Researcher: An arginine on a helix sits at the centre of this site, between a lysine and an isoleucine on neighbouring turns. The target is a PD(D/E)XK endonuclease domain-containing protein: MSTYKVGRSGEHLAAYFLLQYFDEIFEPNPTARYDFLVMKDDIPYKIQVKTSESTYHHRNKELVRWDIKKRVNRIKKDYNENEVDIFAFCYLPYDQIEFQPNRNLTATWQKELDYIKEVNPRKSLERSITIINALKENDI

The binder is a nanobody, numbered sequentially along its chain, and it starts as: QVQLQESGGGLVQPGGSLRLSCAASGDLFDAIYEGWYRQSPGKQRELVATIDEGGNTFHVYSVKGRFTISRENAKNAWYLQMNSLKPEDTGVYYCHAEFSGGRHSWGQGTQVTVSS

Computed backbone of the complex, before any changes:
């Protein structure tokens, strides 16, 4: 599957779960630094989808890895907390997605393949929203 | 109905360590995460750290590298290891469980005082 189709497939999977929770979903202009803007109770959240279809082995474990950094002029750069609120980490071979808040993440995110089988996308989304909301209240 | 109880608070000198424990009575099966909040004098209660069933952790910047949340599923318990304590860590620490639909459970709080 082409890199474009892989990315679009992950975005559609994320949208499936986002539509079940959020009041509205918007796709931004192509130059935006996120894939979706979603609204719940008039509060906006910026969602970035990262999609993988492959694994690798490390220390007798089979792992999936996602690159959180974006590319700008062939240079990888981190997403800051204002550009993305929540990452959606998609592993296409299992039709699985795990949402995580964009707070204190490393440059890459990785999980054991057996862990990915057990992910509950809806719980991970609710957790992410609740953490982001709690942090926004602290900043006020 | 889940009831939470903290233990392990106390008085400690700067640079010292404490380990907070939370014991839950009841079923945590549908919890979306467990965590710790704190309330410093004159401030609102703030999130400190979370852990979910998959072992994903989050720590606020002010405690990252010094505090570590952990979970012991077999005991329905989670912990906050607090190292390199500072006077600004003084406050009441609450354990917390979050459930779908905005439901929560809170402990009664345990005092942590960091003073010379």
């Amino acid at each position: 599957m082409s890199t474009y189709k892989v990315g679009r497939s992950g975005e559609h999977l994320a949208a499936y779960f986002l539509l079940q929770y959020f009041d509205e979903i918007f796709e931004p202009n192509p130059t935006a630094r996120y894939d979706f803007l979603v609204m719940k109770d008039d509060i906006p959240y910026k969602i970035q989808v990262k999609t993988s279809e492959s694994t690798y082995h490390h220390r007798n474990k089979e792992l999936v890895r996602w690159d959180i950094k974006k590319r700008v002029n062939r240079i990888k750069k981190d997403y800051n907390e204002n550009e993305v609120d929540i990452f959606a980490f998609c592993y296409l071979p299992y039709d699985q997605i795990e949402f995580q808040p964009n707070r204190n993440l490393t440059a890459t995110w990785q999980k054991e393949l057996d862990y990915i089988k057990e992910v509950n996308p809806r719980k991970s989304l609710e957790r992410s929203i609740t953490i982001i909301n709690a942090l926004k209240e602290n900043d006020i | 109905q889940v009831q939470l109880q903290e233990s392990g608070g106390g008085l400690v000198q700067p640079g010292g360590s404490l380990r907070l424990s939370c014991a839950a009575s009841g079923d945590l099966f549908d919890a979306i995460y467990e965590g710790w909040y704190r309330q410093s004098p004159g401030k609102q209660r703030e999130l400190v750290a979370t852990i979910d069933e998959g072992g994903n952790t989050f720590h606020v910047y002010s405690v990252k590298g010094r505090f570590t949340i952990s979970r012991e599923n077999a005991k329905n318990a989670w912990y906050l290891q607090m190292n390199s304590l500072k006077p600004e860590d003084t406050g009441v620490y609450y354990c917390h469980a979050e459930f779908s639909g905005g439901r929560h459970s809170w402990g009664q709080g345990t005092q942590v005082t960091v003073s010379s």

Modeller: That arginine is the target's Arg127, facing the binder's CDR1 and CDR2 loops. All structures and outcomes here are computed, with no experimental check.

Researcher: What happens with D30S+D52T+G54N?

Modeller: It is predicted to weaken binding sharply. The binder's Asp52 has a salt bridge to Arg127 that threonine cannot make, while positions 30 and 54 hardly reach the target. No reliable pose emerges, so blaming that bridge is only an inference.

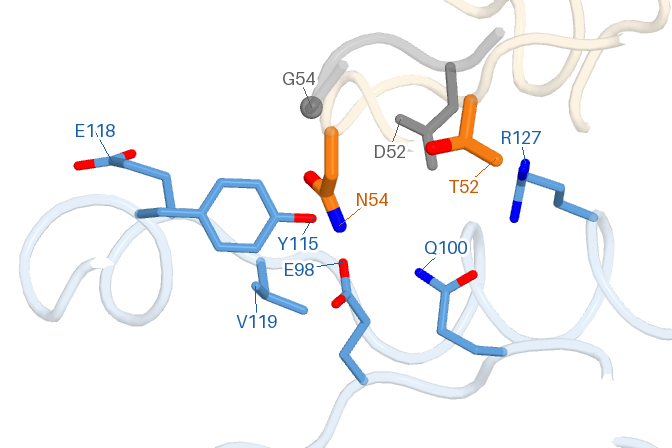
D52T and G54N on the earlier pose near the target's Tyr115 and Arg127, with old side chains gray, new ones orange and target residues blue. Here and below, any dashes link polar atoms that lie close in one sampled model; the description keeps to bonds found in a majority of the models.

Researcher: And I32L+Y33A+F58Y?

Modeller: These swaps are predicted to weaken binding greatly, leaving the pose uncertain. Originally, Ile32 rests on the target's Lys123 and Glu126, Tyr33 on its Arg127 and Thr130, and Phe58 on its Arg103, Ile131 and Leu135. Three packing sites change together, so the cause is open.

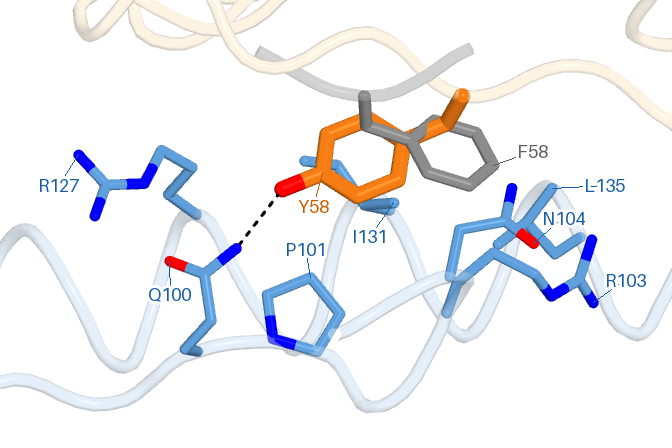
F58Y beside the target's Arg103, Ile131 and Leu135.

Researcher: Next, A31W+N56R+H59Y?

Modeller: This step is predicted to weaken binding heavily, with no settled pose. Ala31 is peripheral, and His59 bonds to the target's Asn104 through its backbone. Asn56 hydrogen-bonds to the target's Lys111 and Tyr115, where arginine might be crowded and repelled by the lysine.

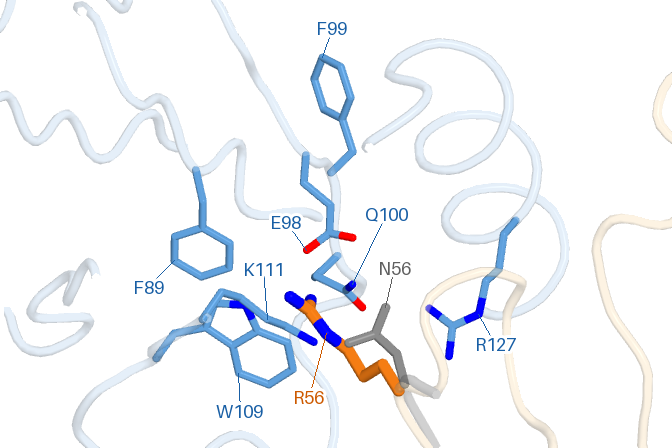
N56R on the earlier pose near the target's Trp109 and Lys111.

Researcher: What about Y33A alone?

Modeller: It is predicted to strengthen binding greatly, giving a new best design so far. Alanine keeps the contact with Arg127 and gives up the target's Thr130, which now hydrogen-bonds to the binder's Glu98. The binder's Glu53 gains packing on Lys123, though Phe29 loses its backbone bond there. The tyrosine ring may have obstructed a closer fit.

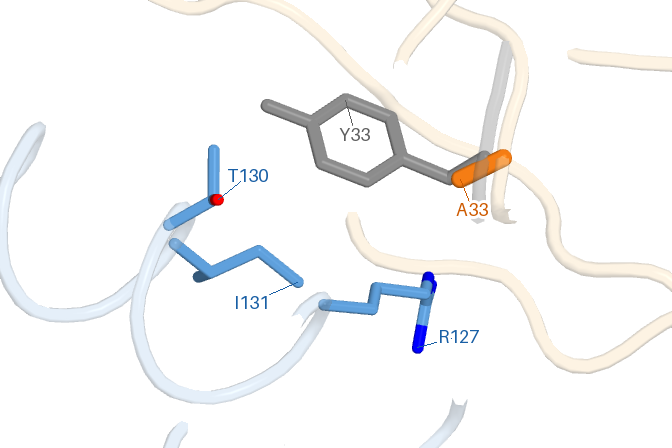
Y33A facing the target's Arg127 and Thr130.

Researcher: Building on that, A33Y+F58D+S100E?

Modeller: The combination is predicted to weaken binding severely, and no dependable pose results. It restores the bulky ring, puts a charge by the target's hydrophobic Ile131 and Leu135, and adds an acid near its Glu126. Any of these could hurt.

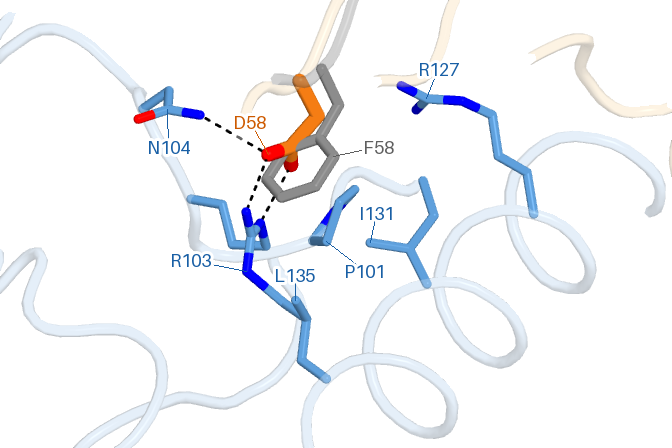
F58D near the target's Ile131 and Leu135.

Researcher: How does I51P+E53Y fare?

Modeller: The pair is predicted to weaken binding substantially. In CDR2, Pro51 gains a backbone bond to Arg127, but Tyr53 loses the salt bridge to the target's Lys123. The binder's Asp52 trades Arg127 for Lys111, and Ala33 also leaves Arg127. Losing both original salt bridges probably outweighs the gains.

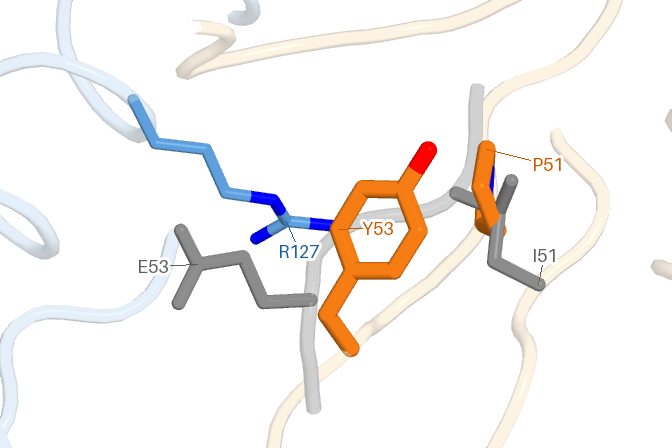
I51P and E53Y near the target's Arg127, with the old binder laid onto the new pose.

Researcher: And I32L+T50E+S100K?

Modeller: It is predicted to weaken binding by a wide margin, without a trustworthy pose. Leucine is a mild change, but glutamate puts a charge where Thr50 lies against the target's Ile131, and lysine may approach its Lys123. Their effects cannot be separated.

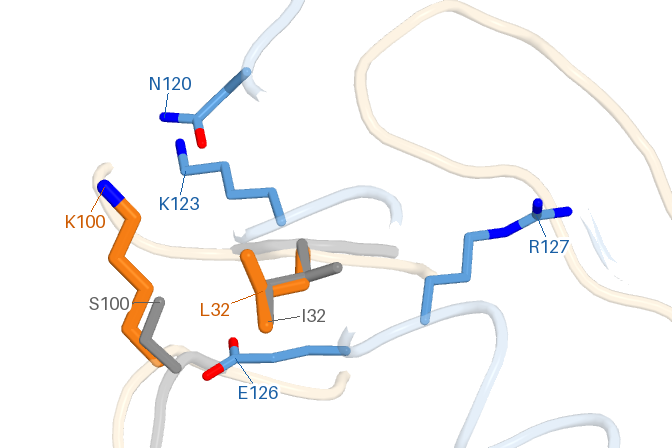
I32L and S100K on the earlier pose near the target's Lys123, Glu126 and Arg127.

Researcher: What does F58Y do by itself?

Modeller: That one swap is predicted to weaken binding drastically, and the pose becomes unreliable. Phe58 sits against the target's Arg103, Ile131 and Leu135, a largely greasy patch that may lack room or a partner for the added hydroxyl. This could also explain the second step's loss.

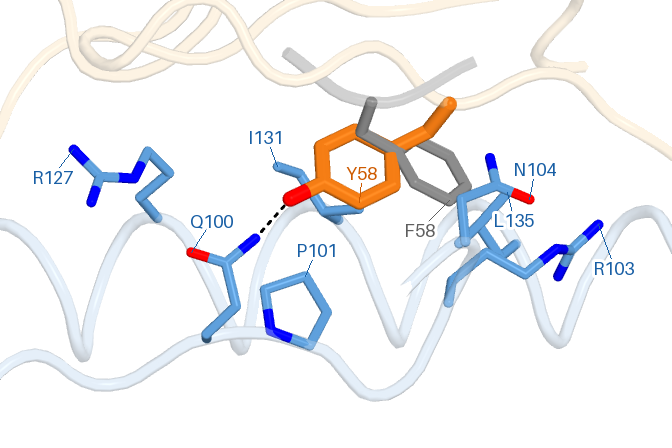
F58Y among the target's Pro101, Arg103, Ile131 and Leu135.

Researcher: In CDR3, what about E98S+H104Y?

Modeller: They are predicted to weaken binding. The binder's Glu98 packs against the target's Thr130 and hydrogen-bonds to it, while His104 only grazes it. Neither replacement keeps a stable contact, and serine is probably too short to reach.

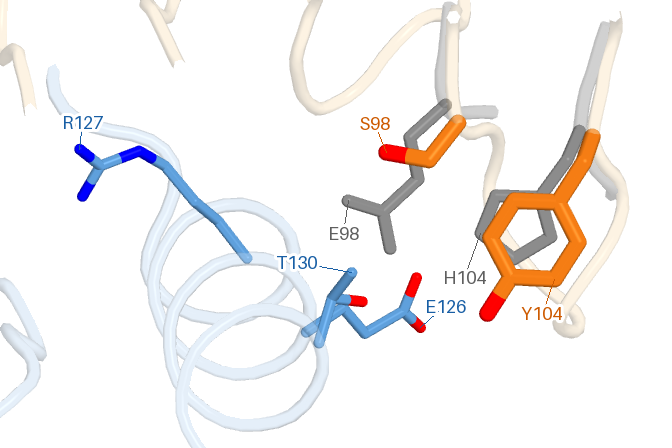
E98S and H104Y near the target's Thr130.

Researcher: And the longer side chain of E98R?

Modeller: It is predicted to weaken binding markedly. Arginine only brushes Thr130, and the binder's Glu53 stops packing on Lys123, although Phe29 regains its backbone bond. Together with serine, this suggests the position needs both reach and a hydrogen-bond acceptor.

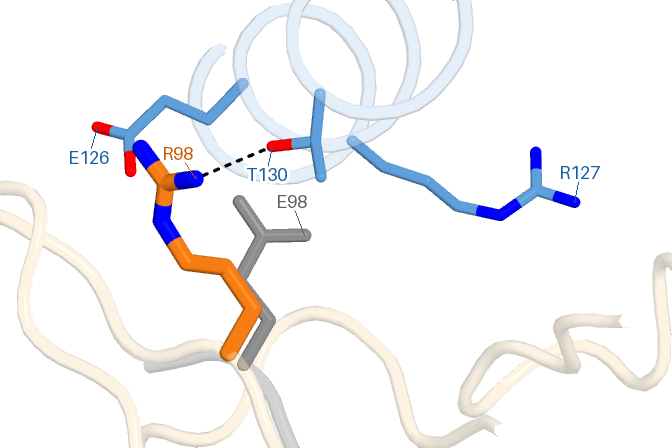
E98R near the target's Glu126, Arg127 and Thr130.

Researcher: Back in CDR2, N56D?

Modeller: This swap is predicted to weaken binding. Aspartate keeps the backbone bond to Arg127 and forms a salt bridge with the target's Lys111, but loses the Tyr115 hydrogen bond and the Trp109 packing. It also lies near the target's own Glu98. A neutral amide seems better suited to these mixed charges.

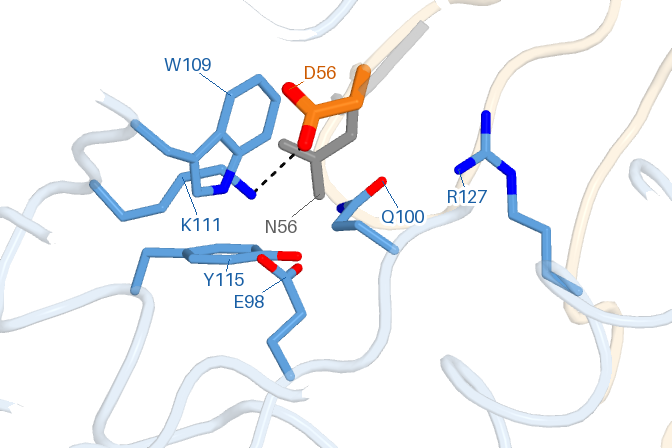
N56D among the target's Glu98, Trp109, Lys111 and Tyr115.

Researcher: What of I51P+G54D+N56H?

Modeller: The step is predicted to weaken binding strongly and yields no credible pose. Positions 51 and 54 make little contact, but adding proline and removing glycine could reshape CDR2. Histidine may also fail to reproduce Asn56's bonds to the target's Lys111 and Tyr115.

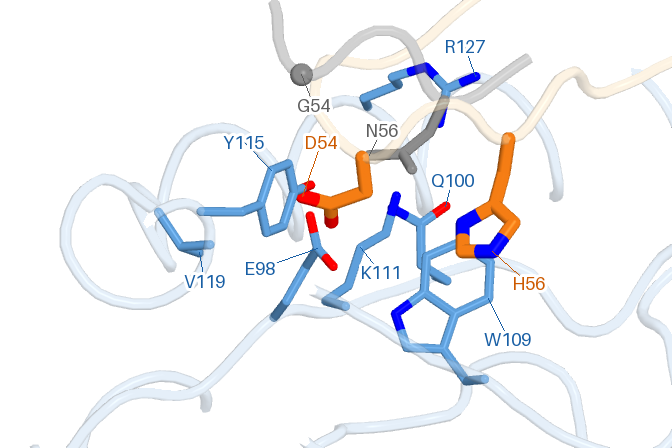
G54D and N56H on the earlier pose near the target's Lys111 and Tyr115.

Researcher: And I32L+D52T+F58Y?

Modeller: These are predicted to weaken binding considerably. Leu32 keeps isoleucine's contacts and Tyr58 adds the target's Pro101, but Thr52 touches Arg127 without a salt bridge. The pose shifts, and the binder's Asn56 loses its bonds to Lys111 and Tyr115. F58Y is costly alone, so the cost of D52T remains unclear.

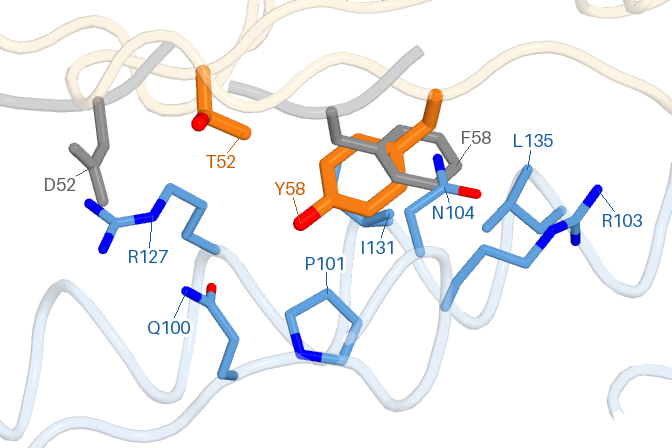
D52T and F58Y near the target's Pro101, Arg127 and Ile131.

Researcher: How about T57E+F58W+G101S?

Modeller: The trio is predicted to weaken binding steeply, with no convincing pose. The binder's Thr57 and Gly101 have only glancing contacts. Tryptophan may overfill the patch around the target's Ile131, though losing a flexible glycine could also matter.

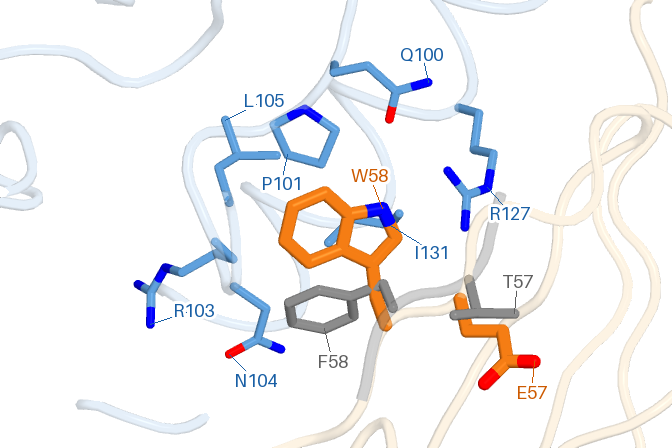
T57E and F58W near the target's Arg103, Asn104 and Ile131.

Researcher: In CDR1, A31L+I32L?

Modeller: The pair is predicted to strengthen binding and becomes the best design so far. Leu31 still only skims the target's Lys123, and Leu32 keeps the packing on Lys123, Glu126 and Arg127, so these contacts don't explain the gain. New backbone bonds, from the binder's Thr50 to Arg127 and Gly102 to Glu126, hint at better seating.

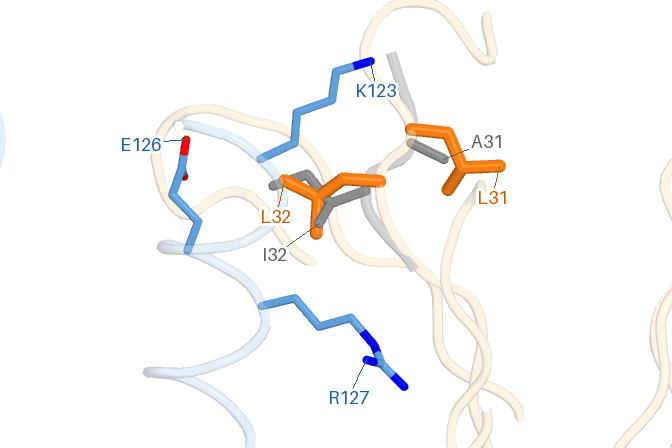
A31L and I32L along the target's Lys123, Glu126 and Arg127.

Researcher: From there, T50N+F58I+S100L?

Modeller: This step is predicted to strengthen binding and is carried forward. Asn50 hydrogen-bonds to Arg127 while still touching the target's Ile131. Ile58 keeps Arg103 and Ile131, gaining Pro101 but leaving Asn104 and Leu135. Leu100 packs on the target's Arg122 and Lys123, probably along their hydrocarbon stems, where serine made almost no contact. Leu31 gains a backbone bond to Lys123, while Leu32 leaves Glu126. No single swap can take the credit.

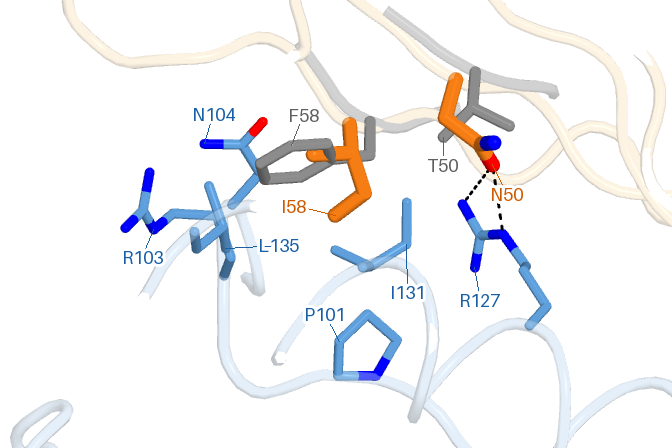
T50N and F58I beside the target's Pro101, Arg103, Arg127 and Ile131.

Researcher: Which design is best overall?

Modeller: The one carrying A31L+I32L+Y33A+T50N+F58I+S100L. It has a confidently modelled interface and is predicted to bind far more strongly than the start: QVQLQESGGGLVQPGGSLRLSCAASGDLFDLLAEGWYRQSPGKQRELVANIDEGGNTIHVYSVKGRFTISRENAKNAWYLQMNSLKPEDTGVYYCHAEFLGGRHSWGQGTQVTVSS

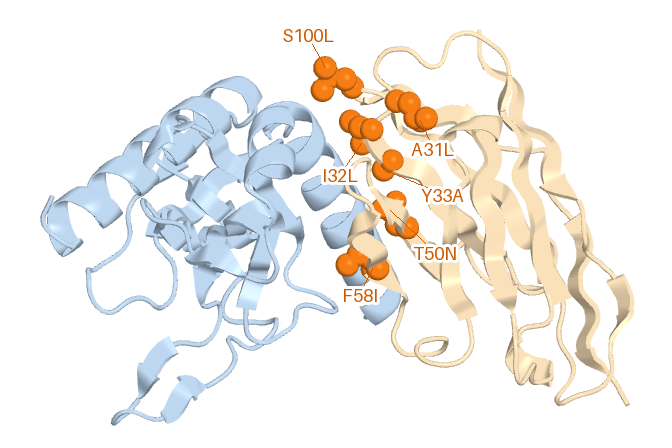
The final complex, with the target pale blue, the binder pale orange and changed side chains as orange spheres.

Researcher: So what does this target want from a binder?

Modeller: The predictions favor surrounding the target's Arg127 with a small Ala33, a hydrogen-bonding Asn50 and an acidic Asp52. Its Lys123 pairs with the binder's Glu53 and takes packing from Leu32 and Leu100. A neutral Asn56 suits the target's Lys111 and Tyr115, the binder's Glu98 suits Thr130, and a nonpolar Ile or Phe at 58 covers Ile131.

They disfavor tyrosine at binder positions 33 and 58, aspartate at 56 and arginine at 98, each seen as a single swap. More tentatively, they argue against proline at 51, aspartate or tryptophan at 58, and removing the acids at 52 and 53.